Q: The target is a type II toxin-antitoxin system RelE/ParE family toxin from Chitinophagaceae, possibly just one domain of it, and the starting design is a 65-residue minibinder.

Target: MEKEIVWTKQAEADFWDIVTYLKECWPPEVLTRFEKALLVKTQLLQKQPSIGFKSHKHSRFRKTFVTKYYAIIYTVKKEQLVILRVVHVRMK

Starting design: MFYKSFLTKKQEKKVLKRHKAFIKIVDKGMTDKEAMKELKKMSKPISNFSEKLIFVIKGIEYLNQ

The two are predicted to dock like this:
């Protein structure tokens, strides 16, 4: 019923790069907001995996915002929701 | 508190046990950079996404106090 969330190794590396950057360069509430938003968004995706929008190049990949400044790129499989990347939004 | 709805009681127990172990190591005298490396290291074997993320969140909250 609910899909298992898994990270790729690249997505986990993305996460730690962001966490390290935010902890070193921004007030603590910025990092806290990112972490909580990521947890909330991934739990929502377990229940409603189609809420993200499709990638222009690849219909299997979806993207959804975590915060104003970060998004996850993910794909949906039968039993798993696979987080492929965590990326900074360039428009900001 | 906020995280309670994301874990079963069994999962919460596992995360809290690991969190207490992290605190003990840090309180022996780590810098912030050392503590972040230790947090990353201790998170690595956690296979469940929610358990791993919540363990990391709790560790960072402790370091930011």
């Amino acid at each position: 019923m609910e899909k298992e969330i898994v990270w790729t190794k690249q997505a986990e590396a993305d996460f730690w790069d962001i966490v390290t950057y935010l902890k070193e360069c921004w007030p603590p509430e910025v990092l806290t907001r990112f972490e909580k938003a990521l947890l909330v968004k991934t739990q929502l995706l377990q229940k409603q995996p189609s809420i993200g929008f499709k990638s222009h190049k690849h219909s299997r990949f979806r993207k959804t915002f975590v915060t104003k400044y970060y998004a996850i790129i993910y794909t949906v499989k039968k039993e798993q929701l696979v987080i492929l990347r965590v990326v900074h939004v360039r428009m900001k | 508190m906020f995280y309670k709805s994301f874990l079963t009681k069994k999962q919460e127990k596992k995360v809290l046990k690991r969190h207490k172990a992290f605190i003990k190591i840090v309180d022996k005298g780590m810098t912030d950079k050392e503590a972040m490396k230790e947090l990353k290291k201790m998170s690595k074997p956690i296979s469940n996404f929610s358990e791993k993320l919540i363990f990391v969140i709790k560790g960072i909250e402790y370091l930011n106090q």

How do they sit together?

A: The binder's third helix lies along a largely hydrophobic face of the target. Binder F49 meets the target's strands around I5 and W7, while L53, I54, V56, I57 and I60 cover its helices, including F15, L31, L38 and L39. The binder's second helix reaches target W16 and K23, and an aromatic loop carrying F2, Y3 and F6 rests on the stretch from target K36 to Q43. All structures and outcomes here are computed, so even a believable effect remains unmeasured.

Q: Each round mutates the reference, meaning the best design so far. What does L39M/N64E do to the starting design?

A: Computed binding goes down. Binder M39 lies against target W16 as the leucine did, and E64 replaces a hydrogen bond to target K23 with a salt bridge, still touching P28. Elsewhere, binder K52 stops packing against target E12. The new charge pair brings no net benefit, though either mutation could be responsible for the decline.

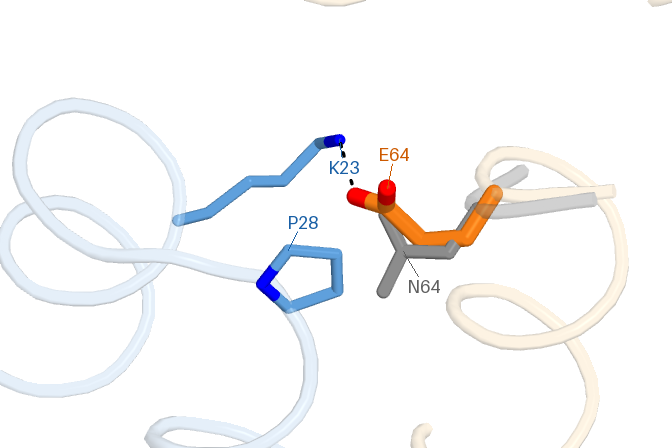
N64E beside target K23 and P28, with the old side chain gray, the new one orange and target residues blue. These views use one predicted model apiece and draw its polar contacts as dashes; a bond that most other predictions lack is treated as absent in the text.

Q: What about F2M/V56I/L63K?

A: The predicted effect is strongly negative, and the binder cannot be placed reliably. In the reference, F2 rests on target K36 and V40, V56 sits against target F15 and W16, and L63 only grazes target K23. With no trustworthy new contacts, the three mutations cannot be told apart.

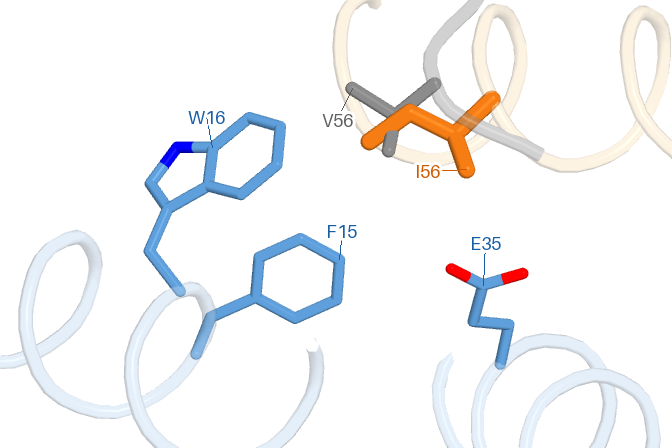
V56I with target F15, W16 and E35.

Q: How does Y3F/F6H fare in the loop?

A: It scores below the reference. F3 keeps the tyrosine's contacts with target K36 and L39, while H6 holds on to target L39 and Q43 but loses V40. A more polar ring may suit this greasy patch less well, although the missing tyrosine hydroxyl could also matter.

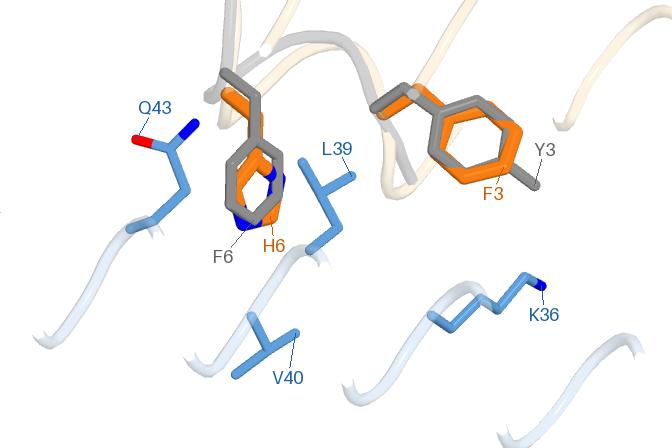
F6H and Y3F against target K36, L39, V40 and Q43.

Q: And D32N/K33R, in the second helix?

A: The pair is predicted to be neutral. The salt bridge from binder D32 to target K23 becomes a hydrogen bond, and R33 brushes target E24 where the lysine had no stable contact. An uncharged partner for K23 seems acceptable, at least alongside this arginine.

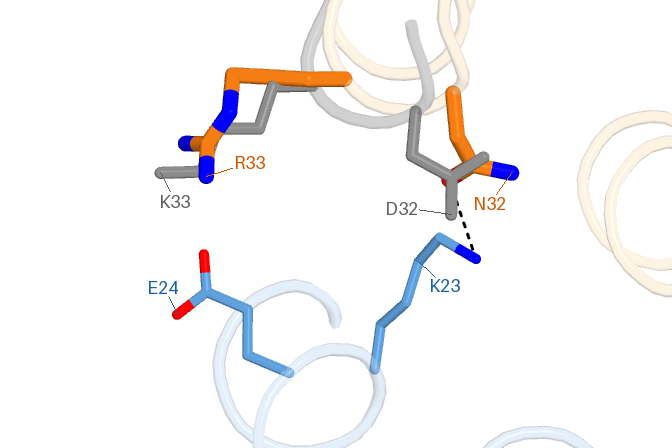
D32N and K33R near target K23 and E24.

Q: What happens with I54T?

A: The modelled interface deteriorates sharply. I54 packs against target L39, whereas the smaller, more polar threonine finds no lasting partner. Binder F2 also loses target V40, and binder F49 loses target I83. The isoleucine probably both covers L39 and helps seat the surrounding binder residues.

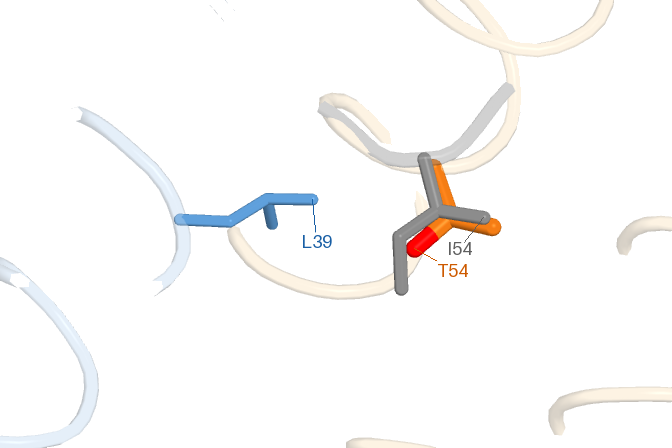
I54T next to target L39.

Q: What does F49T do?

A: Computed binding goes up, and this design becomes the reference. The phenylalanine touched target I5, W7, T42 and I83. Threonine gives up I5 and I83, stays against W7 and T42, and adds a hydrogen bond to W7. Binder K52 also stops packing on target E12, though their salt bridge remains. This spot by the strands appears to prefer a compact hydrogen-bonding group to a broad ring.

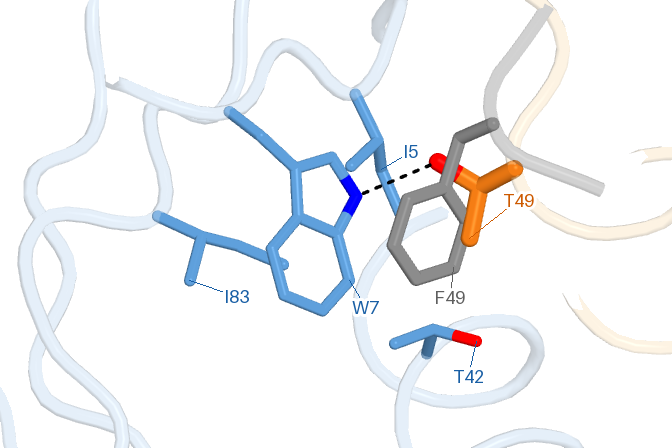
F49T among target I5, W7, T42 and I83.

Q: With T49 in place, what about K33N/K52N?

A: It scores far below the reference. Binder K52 loses its salt bridge to target E12, K33 loses a glancing contact with target E24, and neither asparagine engages the target steadily. Leaving position 52 without a partner is a plausible cause, but both mutations also remove positive charge and introduce a residue less suited to helices.

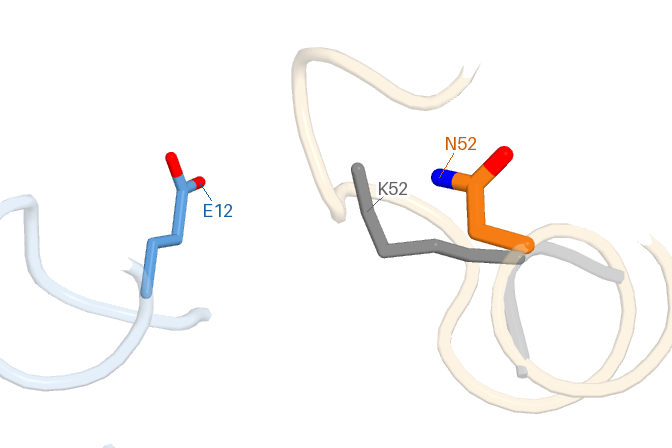
K52N beside target E12.

Q: What is the effect of L63S alone?

A: It is predicted to be highly deleterious, leaving no dependable binding pose. L63 hardly reaches target K23, so its contacts do not explain this. The leucine may support the binder's own fold or the end of its third helix. Losing it could also have contributed to the result for F2M/V56I/L63K.

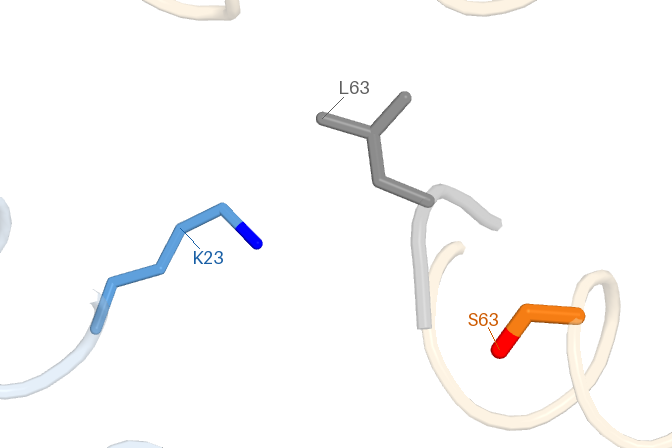
L63S near target K23, with the variant overlaid on the earlier design's pose.

Q: How about K52M/N64L?

A: Computed binding is essentially unchanged. M52 gives up the salt bridge to target E12 and lies against target W7, while L64 packs on target K23 instead of hydrogen bonding to it. Nonpolar contact may compensate for the polar interactions. The E12 salt bridge is therefore dispensable in this combination, and its loss may not fully explain K33N/K52N.

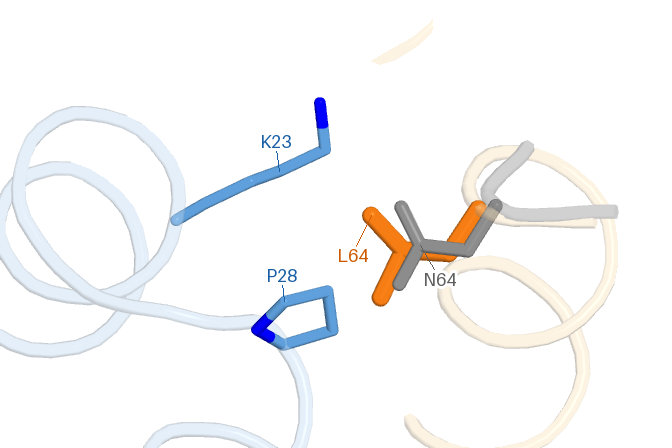
N64L with target K23 and P28.

Q: What comes of F6V/K40V?

A: The modelled interface deteriorates badly. Binder V6 retains target Q43 but no longer reaches target L39 or V40. Binder V40 still touches target W16, as the lysine did. The shortened loop residue offers the more visible explanation, although valine is also a poor helix former and could be costly at binder position 40.

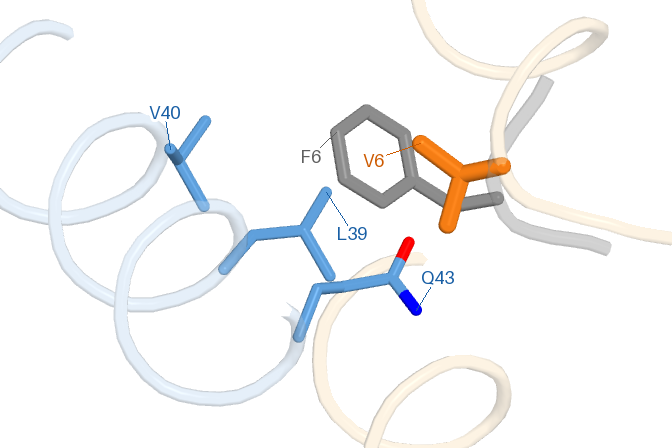
F6V facing target L39, V40 and Q43.

Q: And V56Y/L63F?

A: The predicted effect is very negative, with no reliable placement of the binder. V56 normally nestles against target F15 and W16, where tyrosine might be too bulky. However, this pair also replaces the peripheral L63, which is already sensitive to serine, so crowding is only one possibility.

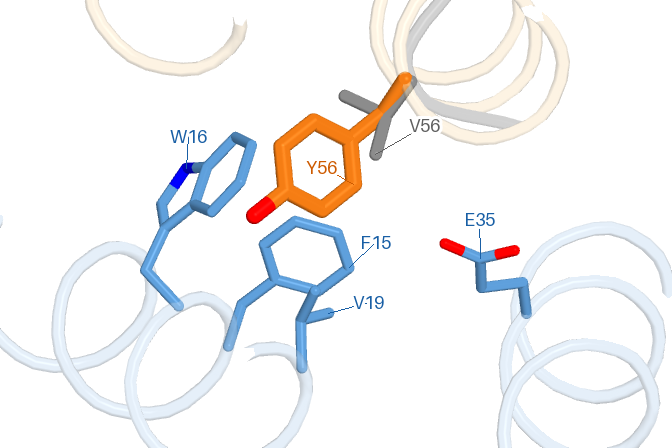
V56Y among target F15, W16, V19 and E35, with the variant overlaid on the earlier design's pose.

Q: What does T49N/V56Y/N64F give?

A: Computed binding falls steeply, and the pose is again uncertain. The mutations replace T49 and N64, which hydrogen bond to target W7 and K23 respectively, and V56, which rests on target F15 and W16. V56Y is shared with the previous round, adding to the suspicion that it fits poorly without isolating it.

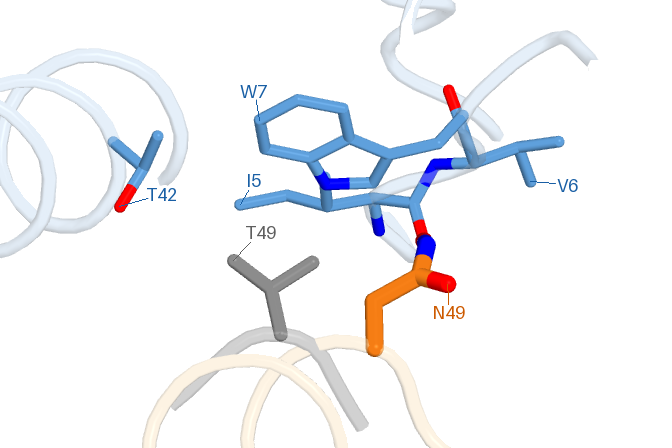
T49N near target I5, V6, W7 and T42.

Q: What about K40I by itself?

A: It scores below the reference. Isoleucine still contacts target W16, but binder N64 loses its hydrogen bond to target K23. A long, positively charged side chain can lie favorably across a tryptophan ring, which a branched hydrophobe may imitate poorly. This suggests that K40V could have contributed to the earlier drop too.

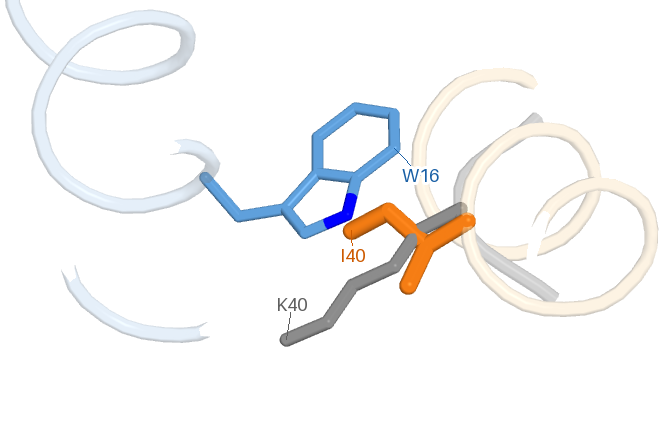
K40I against target W16.

Q: How does K40R/K52Y turn out?

A: The modelled interface improves, and both mutations are carried forward. R40 maintains the packing on target W16. Y52 exchanges the salt bridge to target E12 for hydrogen bonds to E12 and W16, and also packs against target F15. Tyrosine's ring and hydroxyl seem well matched to this mixed aromatic and polar site, though the gain belongs to the pair.

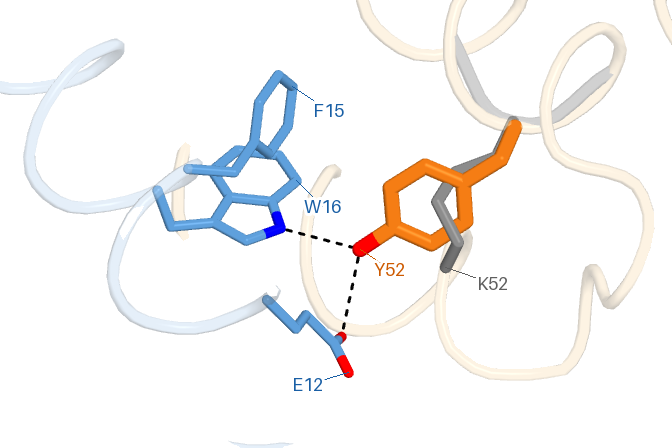
K52Y with target E12, F15 and W16.

Q: What does F2W/I23V/K58L do on that background?

A: It is predicted to be beneficial and becomes the new reference. F2 was touching only target K36 by this stage, and the larger W2 covers both K36 and target L39. Binder I57 also gains contact with target K36. Binder positions 23 and 58 have no persistent target contact before or after. Tryptophan is the most direct explanation, but the other mutations could act through the fold.

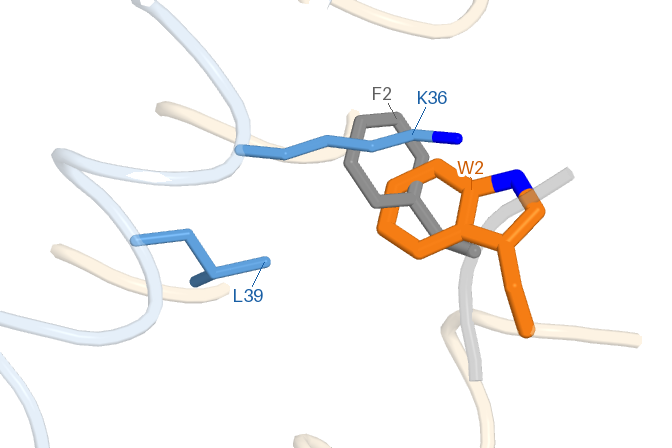
F2W beside target K36 and L39.

Q: What happens with L53K?

A: Computed binding goes down substantially. L53 sits among target F15, L38 and L39. Lysine keeps F15 and L38 but trades L39 for target W7. Binder T49 loses its hydrogen bond to W7 and its packing on target T42, and binder Y52 loses F15, while binder N64 picks up target P28. A charge in this hydrophobic center probably disturbs the neighboring interactions.

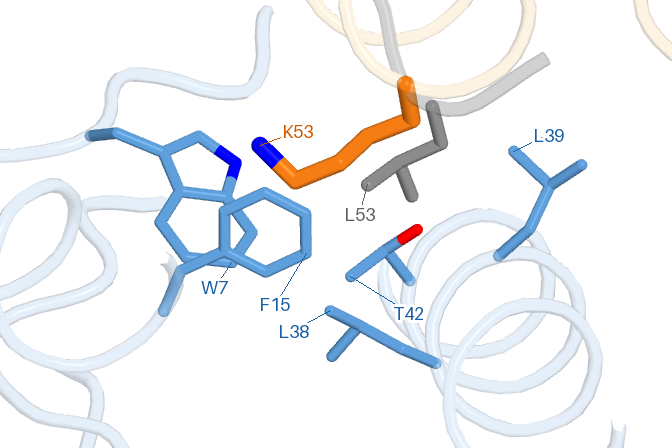
L53K amid target W7, F15, L38, L39 and T42.

Q: And D32E/R40K?

A: It scores about level with the reference, which stays as it is. E32 preserves the salt bridge to target K23 and adds packing against it, while K40 touches target W16 as arginine did. Unless the effects cancel, both swaps are tolerated, hinting that Y52 supplied most of the benefit of K40R/K52Y.

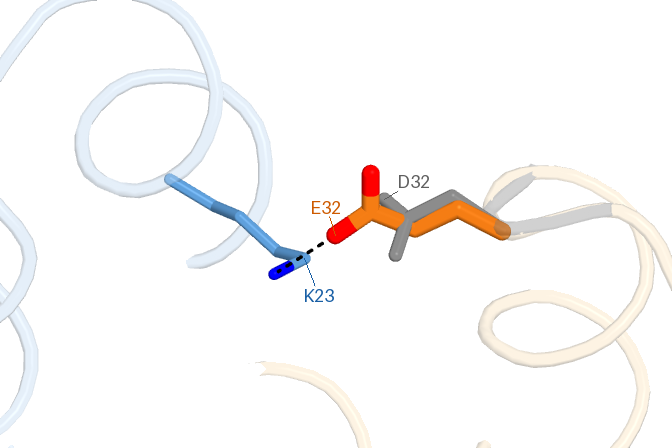
D32E next to target K23.

Q: What is the result of F6M?

A: The predicted effect is neutral, so F6 stays. Methionine loses target V40 but keeps the packing on target L39 and Q43, along with the backbone hydrogen bond to Q43. Binder E61 also forms a salt bridge with target K36. Taken with the histidine and valine variants, this suggests that position 6 needs hydrophobic reach more than an aromatic ring.

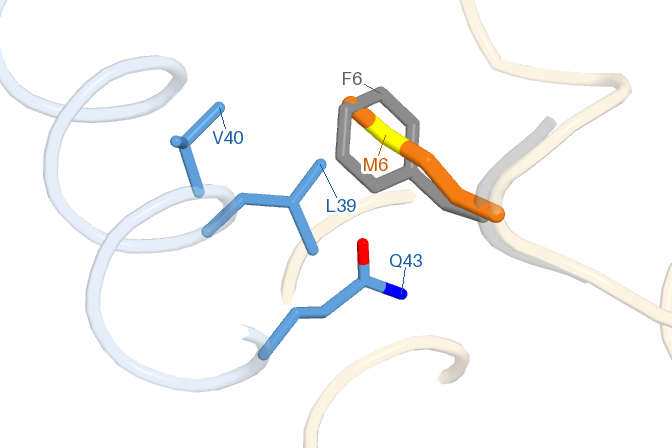
F6M against target L39, V40 and Q43.

Q: How does W2Y/R40Y/N64M fare?

A: The modelled interface deteriorates greatly. Y2 keeps target K36 but loses target L39, Y40 stays on target W16, and M64 swaps its hydrogen bond to target K23 for packing on K23, P28 and L31. Binder I60 shifts from L31 to target V19 and K23, and binder M36 gains W16. Meanwhile, binder F6 loses its backbone hydrogen bond to target Q43, and binder I57 loses K36. The added contacts may not offset a looser loop, but no single mutation can be blamed.

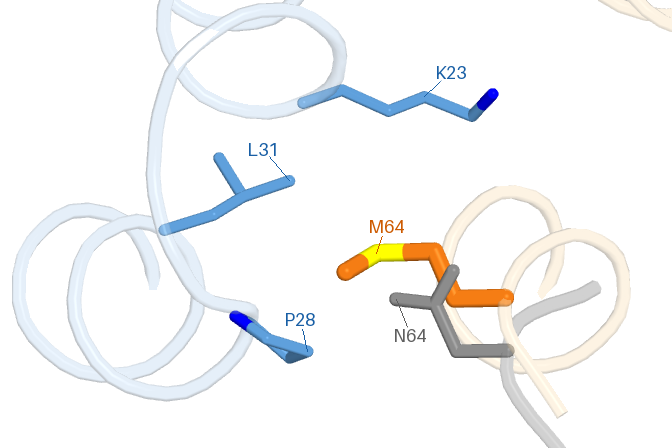
N64M with target K23, P28 and L31.

Q: Which design is best overall?

A: The one carrying F2W/I23V/K40R/F49T/K52Y/K58L. Its computed binding is far above that of the starting design, and its interface is confidently predicted, including a hydrogen bond from binder S50 to target Q43.

Final design: MWYKSFLTKKQEKKVLKRHKAFVKIVDKGMTDKEAMKELRKMSKPISNTSEYLIFVILGIEYLNQ

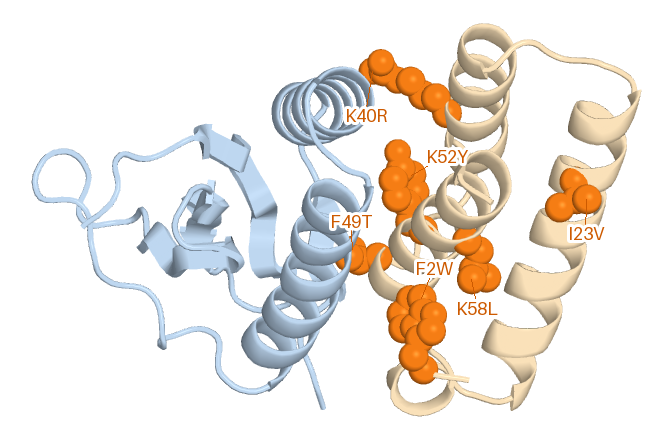
The whole final complex, with the target pale blue, the binder pale orange and side chains that differ from the start as orange spheres.

Q: So what does this target want from a binder?

A: The predictions favor a hydrophobic center on the third helix, with binder L53 and I54 covering target F15, L38 and L39, flanked by V56, I57 and I60. In the loop, they favor large hydrophobic residues over target L39: tryptophan at position 2, supported only in combination, and phenylalanine or methionine at 6.

Around that center, they favor side chains that both pack and make polar interactions. These are threonine at 49 for target W7, tyrosine at 52 for target E12, F15 and W16, and lysine or arginine at binder position 40 against W16. Target K23 seems less demanding, accepting aspartate, glutamate or asparagine at binder position 32 in the combinations tried.

The predictions argue against a charge at 53, a small polar residue at 54 and a branched hydrophobe at 40. They also caution, less conclusively, against a short side chain at 6 or a bulky one at 56. Finally, they favor keeping L63, since every variant that replaces it loses a reliable pose even though the leucine scarcely meets the target.